# Designing a minibinder for an Aspergillus luciferase domain-containing protein

The target is a luciferase domain-containing protein from Aspergillus.

Target sequence: MTSTAIYERRIAAGETTSFMTEDIDTLLGNLKRERATVGPHYVPILDTSFYALATRNSDIIKLAESKLELHANAIFLATESLVHRTDTTRRLQGECVHIHRLKDYSLHMVLSAVDCKKVFDAGWGQRHAFSGVTIPKVLTGGRGIDLPSEYVLIYAPRTEEEVTLVMGLIMASVRYLSGAEVQ

Starting binder: MTTLEQIAEALKNNDLKAIKEKSREKKLEIQRIAYEEYDEERAEKEIEALLKVLADGVKSEEQLETIIDAIAL

Folding the sequences together gives this model.
């Protein structure tokens, strides 16, 4: 479950870019986590930081109801040109990341292959079981499920310092998908 | 009767409770195969089988919504 083989193949094929900043890369290494799903943790600053990121970067991202998890707010690419930037962004309909607020506060997001490997090696996430799966839109009534192989689950942060790390991962996701600078 | 056969039967009978319960059970089985047994190839085959059952049997938006909620992504 932790197999990183798919990401290693993609890295060997040329997907060699990390979208994490150096400080977040260092923080990930310092906060290595035993790979176990622990019970739900709520750190209130996660929500406020999540919304503030979207406000701070409103030219490239926006908040809307997730197309993948009903009743959850998600960060989406803000413009049609960004949504159509790549095959991946089109398949996701621009959705970058959402928080499982009604469950366990884990996050689902899309990261580059390099960043997926780093996250998994540090014990901070696992491949989503349905990553790489397409459920045809005719079956979903327009809520299509077309998940890239780099769709991952990030474990819920337990402290404010861990929220800083997770917010860094969200920013890496936005950089990966948008090709833009994120503040 | 396999979980997939139970999902197909529940879809035929429009039994939303059974659709939800058996879809969640199948999701958990797939996650166990992927996350505990580390058998990605088998997990992918089980996902393909599930998708075929859904494609053949889903008849309404309500059934589809129930399944999406049960497998939560």
């Amino acid at each position: 479950m932790t197999s990183t083989a798919i990401y290693e193949r993609r890295i060997a094929a040329g997907e060699t870019t990390s979208f994490m900043t150096e400080d977040i890369d260092t923080l990930l290494g310092n906060l290595k986590r035993e790979r176990a799903t622990v019970g739900p943790h709520y750190v209130p600053i996660l929500d406020t930081s999540f919304y503030a990121l979207a406000t701070r970067n409103s030219d490239i991202i926006k908040l809307a109801e997730s197309k993948l998890e009903l009743h959850a707010n998600a960060i989406f690419l803000a413009t049609e040109s960004l949504v159509h930037r790549t095959d991946t962004t089109r398949r996701l309909q621009g959705e970058c990341v959402h928080i499982h607020r009604l469950k366990d506060y884990s996050l689902h997001m899309v990261l580059s292959a390099v960043d997926c490997k780093k996250v998994f090696d540090a014990g901070w996430g696992q491949r989503h079981a349905f990553s790489g799966v397409t459920i045809p839109k005719v079956l979903t009534g327009g809520r299509g499920i077309d998940l890239p192989s780099e769709y991952v689950l990030i474990y819920a942060p337990r402290t404010e310092e861990e929220v800083t790390l997770v917010m860094g991962l969200i920013m890496a996701s936005v950089r990966y998908l948008s090709g833009a600078e994120v503040q | 009767m396999t979980t997939l056969e139970q999902i197909a039967e529940a879809l035929k009978n429009n039994d939303l409770k059974a659709i939800k319960e058996k879809s969640r059970e199948k999701k958990l089985e797939i996650q166990r195969i992927a996350y505990e047994e580390y058998d990605e190839e088998r997990a992918e085959k089980e996902i393909e089988a599930l998708l075929k059952v859904l494609a053949d049997g889903v008849k309404s938006e309500e059934q589809l919504e129930t399944i999406i909620d049960a497998i939560a992504l």

The structures and the effects on binding are all computational predictions, and none has been measured in an experiment.

## The binder's second and third helices

Round 1 tries Tyr35→Ile in the binder's second helix. The starting design cannot be placed reliably on the target, so the tyrosine has no known partners. The mutant ranks about the same, and its placement is just as uncertain. The start remains the parent sequence, the best design so far, on which each new round builds.

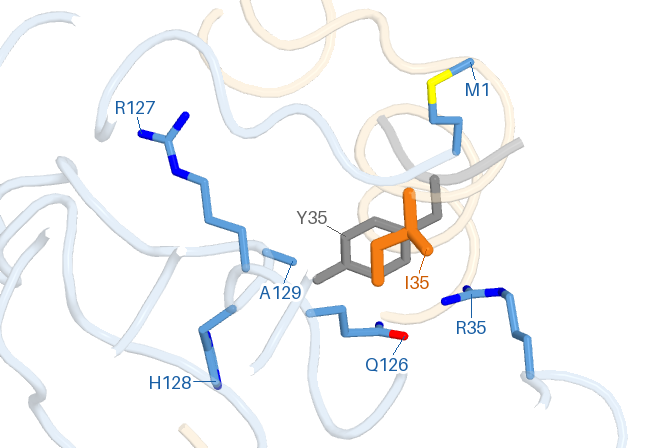
Tyr35→Ile near target Gln126 and Arg127, with the old side chain in gray, the new one in orange and target residues in blue. In every panel, a dashed line is a polar contact in that particular model; the text goes by what most predictions agree on, which may be fewer bonds.

Round 2 tests Tyr35→Ile + Glu40→Leu, adding a third-helix position whose contacts are also unknown. The pair is disfavored by the calculation and dropped. Comparison with round 1 points to Leu40, but there is no dependable structure to say why.

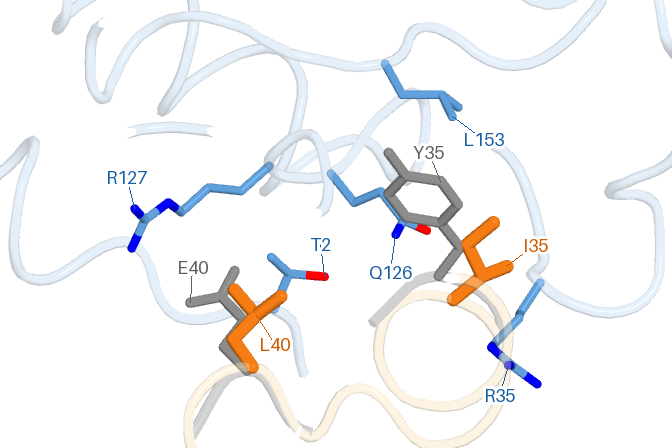
Tyr35→Ile + Glu40→Leu near target Thr2, Gln126 and Arg127, with the old binder laid onto the new pose.

Round 3 shortens a third-helix side chain with Ile47→Ala, again without known contacts to go on. This variant ranks far higher and becomes the parent sequence. The binder now has a defined position, with Ala47 against target Phe130 and Val133. A methyl group probably fits where the branched isoleucine keeps the two surfaces apart.

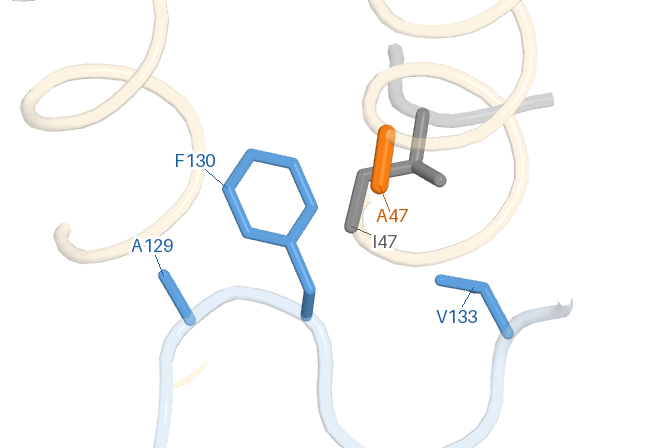
Ile47→Ala with target Ala129, Phe130 and Val133.

## The C-terminal end and the helices beside it

In round 4, Ile68→Arg replaces a fourth-helix residue that rests on target Glu69 and Leu70. The mutation is computed to be favorable and is kept. Binder Arg68 still meets target Leu70, reaches Thr140 and hydrogen-bonds to the backbone of Leu139, while binder Leu54 also gains contact with Leu139. Arginine offers a nonpolar stem for packing and a polar tip for bonding, which seems to outweigh contacts lost elsewhere with target Arg127 and His100.

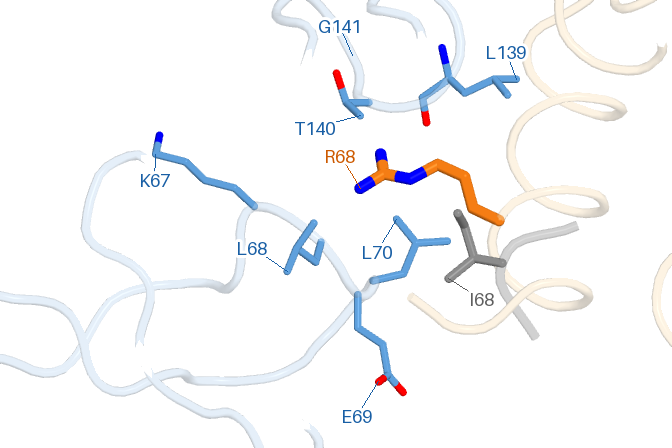
Ile68→Arg with target Glu69, Leu70, Leu139 and Thr140.

Round 5 changes the binder's C-terminal residue with Leu73→Asn. The leucine nestles among target Leu68, Phe130 and Ile135, and its backbone hydrogen-bonds to target His108, His128 and Tyr151. The calculation strongly disfavors the swap, so leucine stays. Asn73 only brushes target Glu69 and Lys103, and the backbone bonds disappear. A small polar amide is probably a poor match for this hydrophobic pocket, leaving the chain end unanchored.

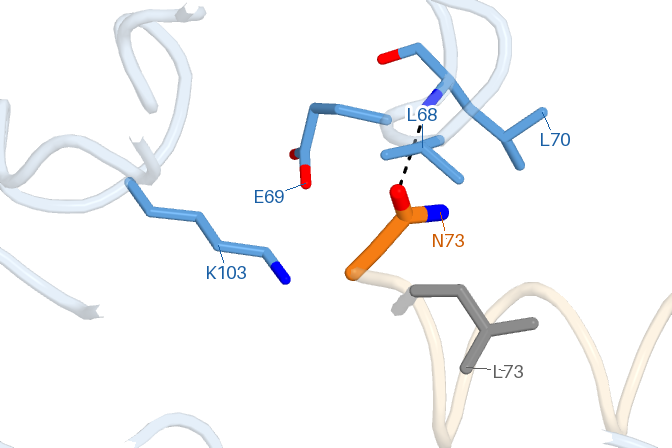
Leu73→Asn near target Leu68, Glu69 and Lys103, with the old binder laid onto the new pose.

Round 6 combines Gln31→Phe + Ala55→Ile. Binder Gln31, in the second helix, lies against target Ala129, while Ala55, in the third, touches target Pro136 and Leu139. The variant ranks far lower and is discarded. It no longer settles into a reliable position. Both replacements add bulk where the surfaces already meet, so crowding is plausible, though neither can be singled out.

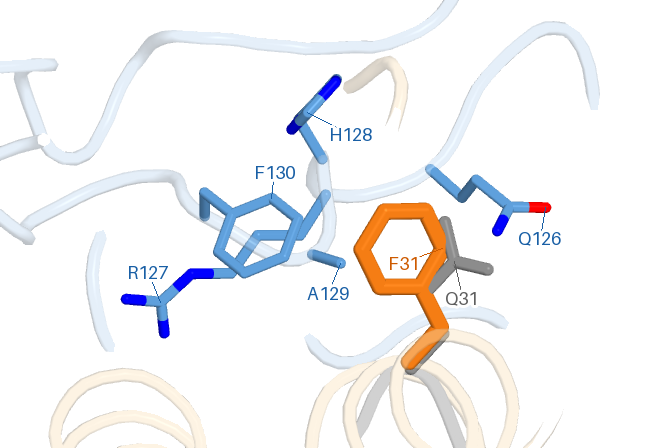
Gln31→Phe near target Gln126, Ala129 and Phe130, with the variant laid onto the earlier design's pose.

With Leu73→Trp, round 7 puts a large aromatic group where leucine contacts target Leu68, Phe130 and Ile135. It is computed to be unfavorable and is not kept. Trp73 retains those partners, adds target Leu139 and hydrogen-bonds to the backbone of target Leu68. However, its own backbone loses target His108 and His128, and binder Arg68 loses its hold on target Leu139 and Thr140. The ring appears to fit only by disturbing its surroundings.

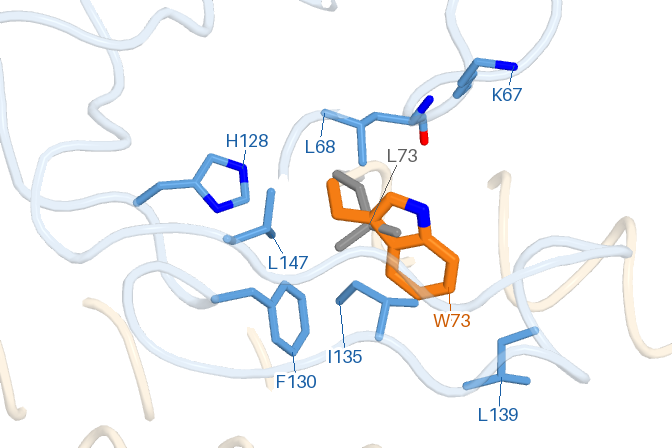
Leu73→Trp with target Leu68, Phe130, Ile135 and Leu139.

Round 8, Leu54→Lys + Leu64→Ile, alters leucines in the third and fourth helices that both lean on target Leu139. The pair is strongly disfavored, and both leucines stay. Ile64 maintains the contact, but Lys54 hardly reaches Leu139, and binder Arg68 slips off target Thr140. Placing a charge beside a hydrophobic residue may be the cost, although the change in shape at position 64 could also contribute.

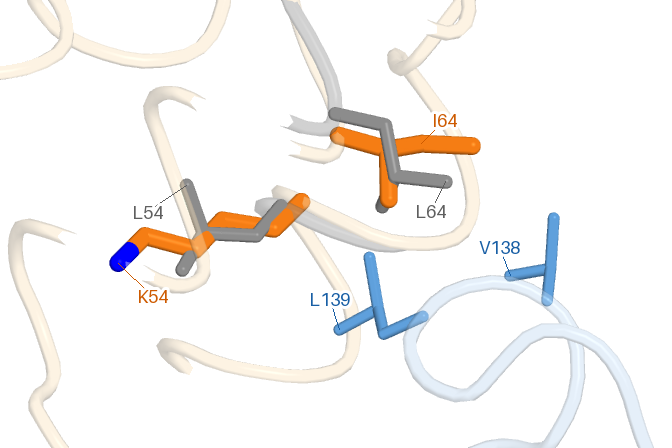
Leu54→Lys + Leu64→Ile with target Val138 and Leu139.

Round 9 tries Ile71→Arg + Leu73→Ala. Both original residues touch target Phe130, and Leu73 also meets target Leu68 and Ile135. The design ranks far below the parent sequence and is set aside. Its position on the target becomes uncertain, plausibly because a charged group and a much shorter one together strip hydrophobic cover from Phe130.

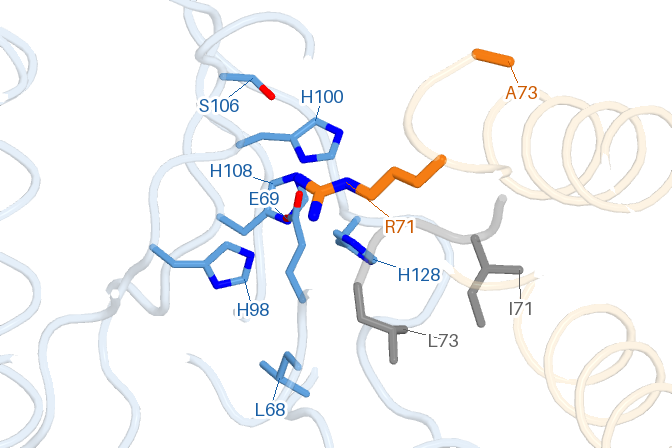
Ile71→Arg + Leu73→Ala near target Leu68, His108 and His128, with the variant laid onto the earlier design's pose.

In round 10, Leu73→Lys offers a long, charged side chain in place of the leucine between target Leu68, Phe130 and Ile135. This is computed to be highly unfavorable, and the parent sequence stands. The binder shifts, and Lys73 leaves the pocket to lie on target His100 and form a salt bridge with Asp104. That ion pair apparently cannot repay the emptied pocket and the loosened grip of binder Arg68.

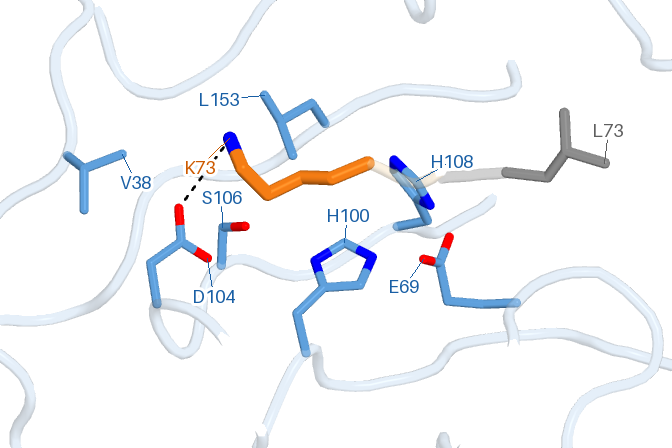
Leu73→Lys near target Glu69, His100 and Asp104, with the old binder laid onto the new pose.

## Around target Arg127 and Lys103

Round 11 introduces Tyr35→Asn + Glu44→Ile. In the current parent sequence, Tyr35 touches target Met1 and Thr2 and hydrogen-bonds to the Met1 backbone. Binder Glu44 forms a salt bridge with target Arg127 and rests on Val133. The calculation favors the pair, and both mutations are carried forward.

Asn35 lies against target Gln126 and Arg127, bonding to the latter's backbone, while Ile44 gives up the salt bridge but stays on Val133. A short amide may suit the exposed backbone, and a hydrocarbon side chain the valine, but their contributions cannot be separated.

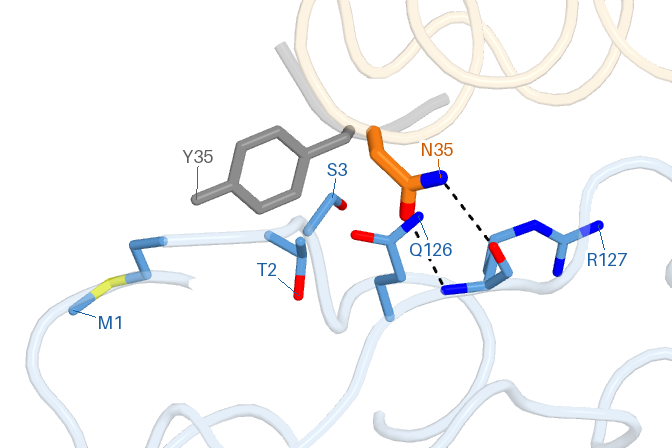
Tyr35→Asn with target Met1, Thr2, Gln126 and Arg127.

Round 12 makes Lys20→Tyr at a second-helix position with no lasting target contact. The ranking is essentially unchanged, and the mutation is not adopted. Tyr20 just grazes target Lys103, probably too far out on the rim to matter much.

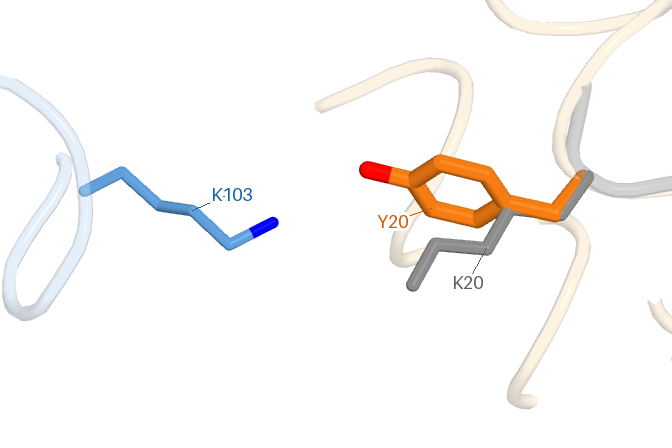
Lys20→Tyr with target Lys103.

In round 13, Glu40→Val removes a glutamate that touches target Ile6 and forms salt bridges with Arg9 and Arg127. The change is computed to be about neutral, so Glu40 remains. Val40 keeps only a packing contact with Arg127. The salt bridges may be worth little overall, as is common where water competes for surface charges.

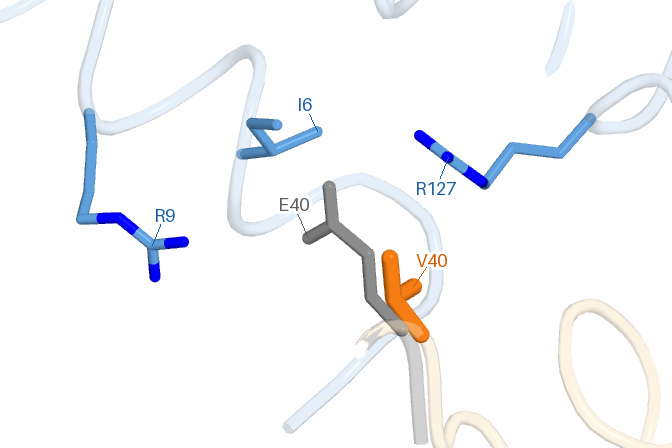
Glu40→Val with target Ile6, Arg9 and Arg127.

## The binder's tail and the target's histidines

Round 14 adds a hydroxyl with Ala72→Ser, at a tail residue whose backbone bonds to target His128. The variant ranks level with the parent sequence and is not kept. Ser72 preserves that bond and adds hydrogen bonds to target Glu69 and Lys103, which may simply replace ones these groups already make with water.

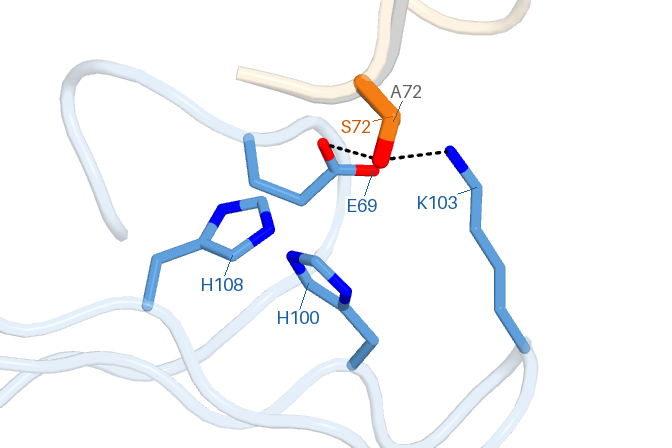
Ala72→Ser with target Glu69, His100 and Lys103.

Round 15 tests Leu73→Pro, returning to the leucine held by target Leu68, Phe130 and Ile135. The calculation has no clear preference, and leucine is retained. Pro73 touches the same hydrophobic residues and keeps the backbone bonds to target His108 and Tyr151, although the tail lets go of His128. Being compact and nonpolar, proline seems to fill the pocket without displacing the chain end, unlike asparagine, lysine or the bulky tryptophan.

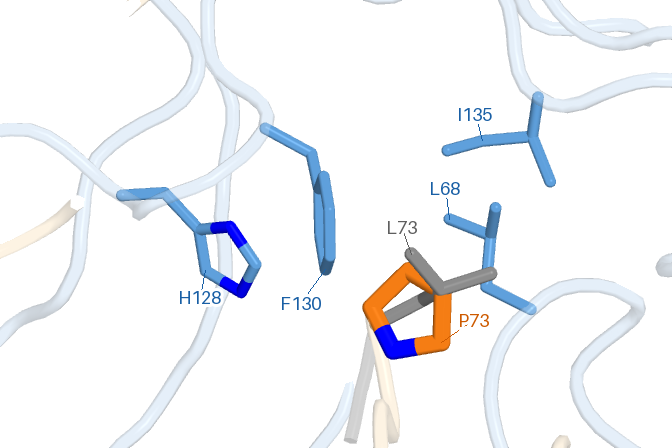
Leu73→Pro with target Leu68, His128, Phe130 and Ile135.

## The target's N-terminus and the Leu139 patch

Round 16 pairs Glu40→Arg + Ala72→Ser. The glutamate bridges to target Arg9 and Arg127, and the alanine's backbone bonds to target His128. The combination ranks lower and is dropped. Ser72 now bonds to target His100, while Arg40 brings its positive charge close to target Arg127, and binder Tyr38 loses target Met1 and Thr2. Since Ser72 alone is neutral, repulsion is the likely cause: position 40 can lose its charge, as with valine, more easily than reverse it.

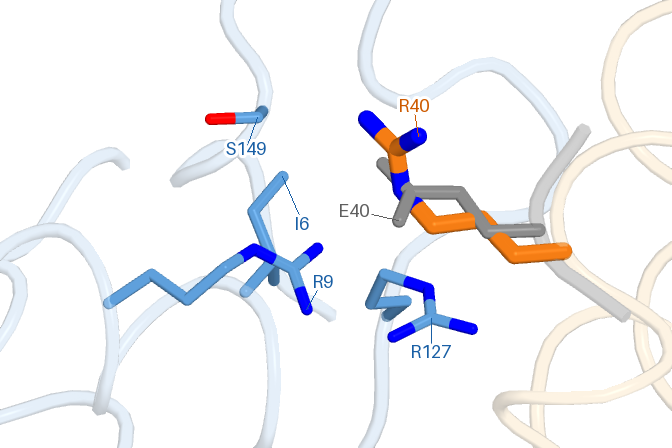
Glu40→Arg with target Ile6, Arg9 and Arg127.

Round 17 enlarges a fourth-helix residue that touches target Leu139, with Leu64→Phe. The ranking hardly moves, and Leu64 stays. Phe64 spreads across target Leu139, Thr140 and Gly141, while binder Arg68 loses Thr140 and bonds to the backbone of target Leu68. The ring may mostly take over surface that is already covered.

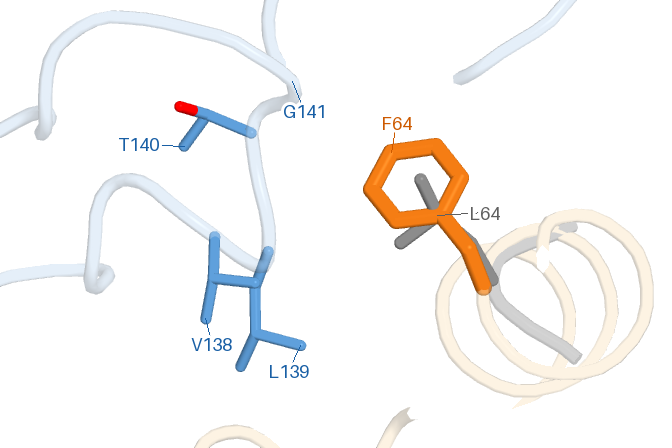
Leu64→Phe with target Leu139, Thr140 and Gly141.

Round 18 tries Lys20→Tyr + Tyr38→Gly. Binder Lys20 has no steady partner, whereas Tyr38, in the loop between the second and third helices, covers target Met1, Thr2 and Ser3 and bonds to the Met1 backbone. The pair is favored by the calculation, and both mutations are kept.

Tyr20 makes no lasting contact, and Gly38 only skims target Ser3. Nearby, however, binder Asn35 gains a backbone-to-backbone bond with Ser3, and binder Gln31 reaches target Gln126 and bonds to the backbone of Ala129, while binder Glu40 releases target Arg127. Because Tyr20 alone is neutral, Gly38 probably accounts for the gain. A smaller, more flexible loop may let the second helix settle closer.

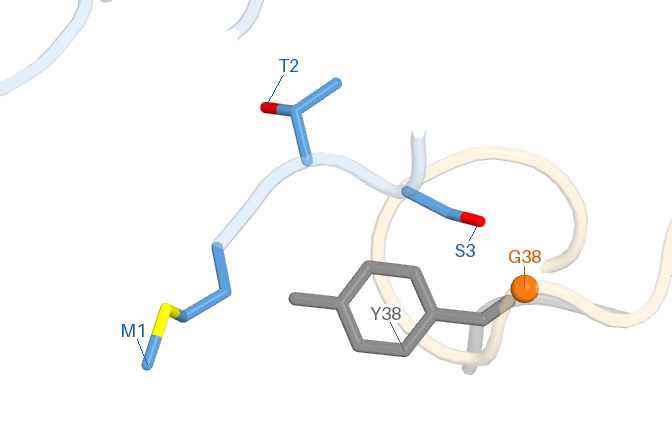
Tyr38→Gly with target Met1, Thr2 and Ser3.

## The interface as a whole

The round 18 design is the best overall and ranks far above the start, with a confidently predicted interface. It carries Lys20→Tyr + Tyr35→Asn + Tyr38→Gly + Glu44→Ile + Ile47→Ala + Ile68→Arg.

Final binder: MTTLEQIAEALKNNDLKAIYEKSREKKLEIQRIANEEGDEERAIKEAEALLKVLADGVKSEEQLETIRDAIAL

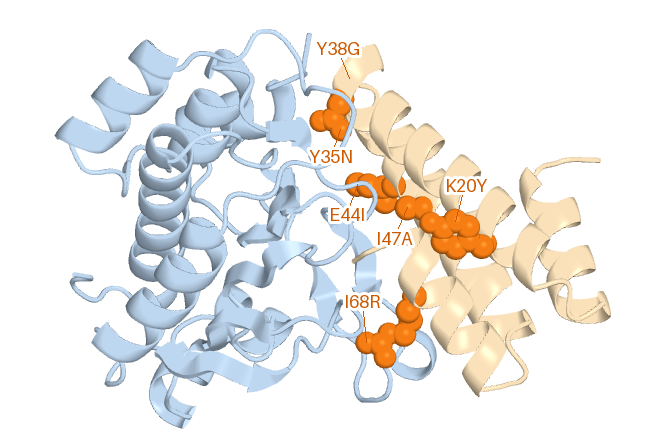
The final complex, with the target in pale blue, the binder in pale orange and side chains that differ from the start as orange spheres.

The predictions favor a closely fitted hydrophobic face over target Phe130, Val133, Ile135, Pro136 and Leu139. On the binder, Ile44, Leu50, Leu51, Leu54, Leu64 and Ile71 supply the larger side chains, with alanine at 55 and, most clearly, at 47 allowing a close approach. Binder position 73 does best with a compact nonpolar residue, leucine or proline, that leaves its backbone bonded to target His108 and Tyr151.

Around that core, the higher-ranked designs use binder Gln31, Asn35 and Arg68 to hydrogen-bond to the target's backbone, and have glycine in the loop at 38. The calculations argue against polar or oversized residues at binder position 73 and a positive charge at 40. Paired mutations also suggest avoiding added bulk at 31 and 55, or charges at 54 and 71. Extra contacts on the rim bring little predicted affinity, so the fit of the core comes first.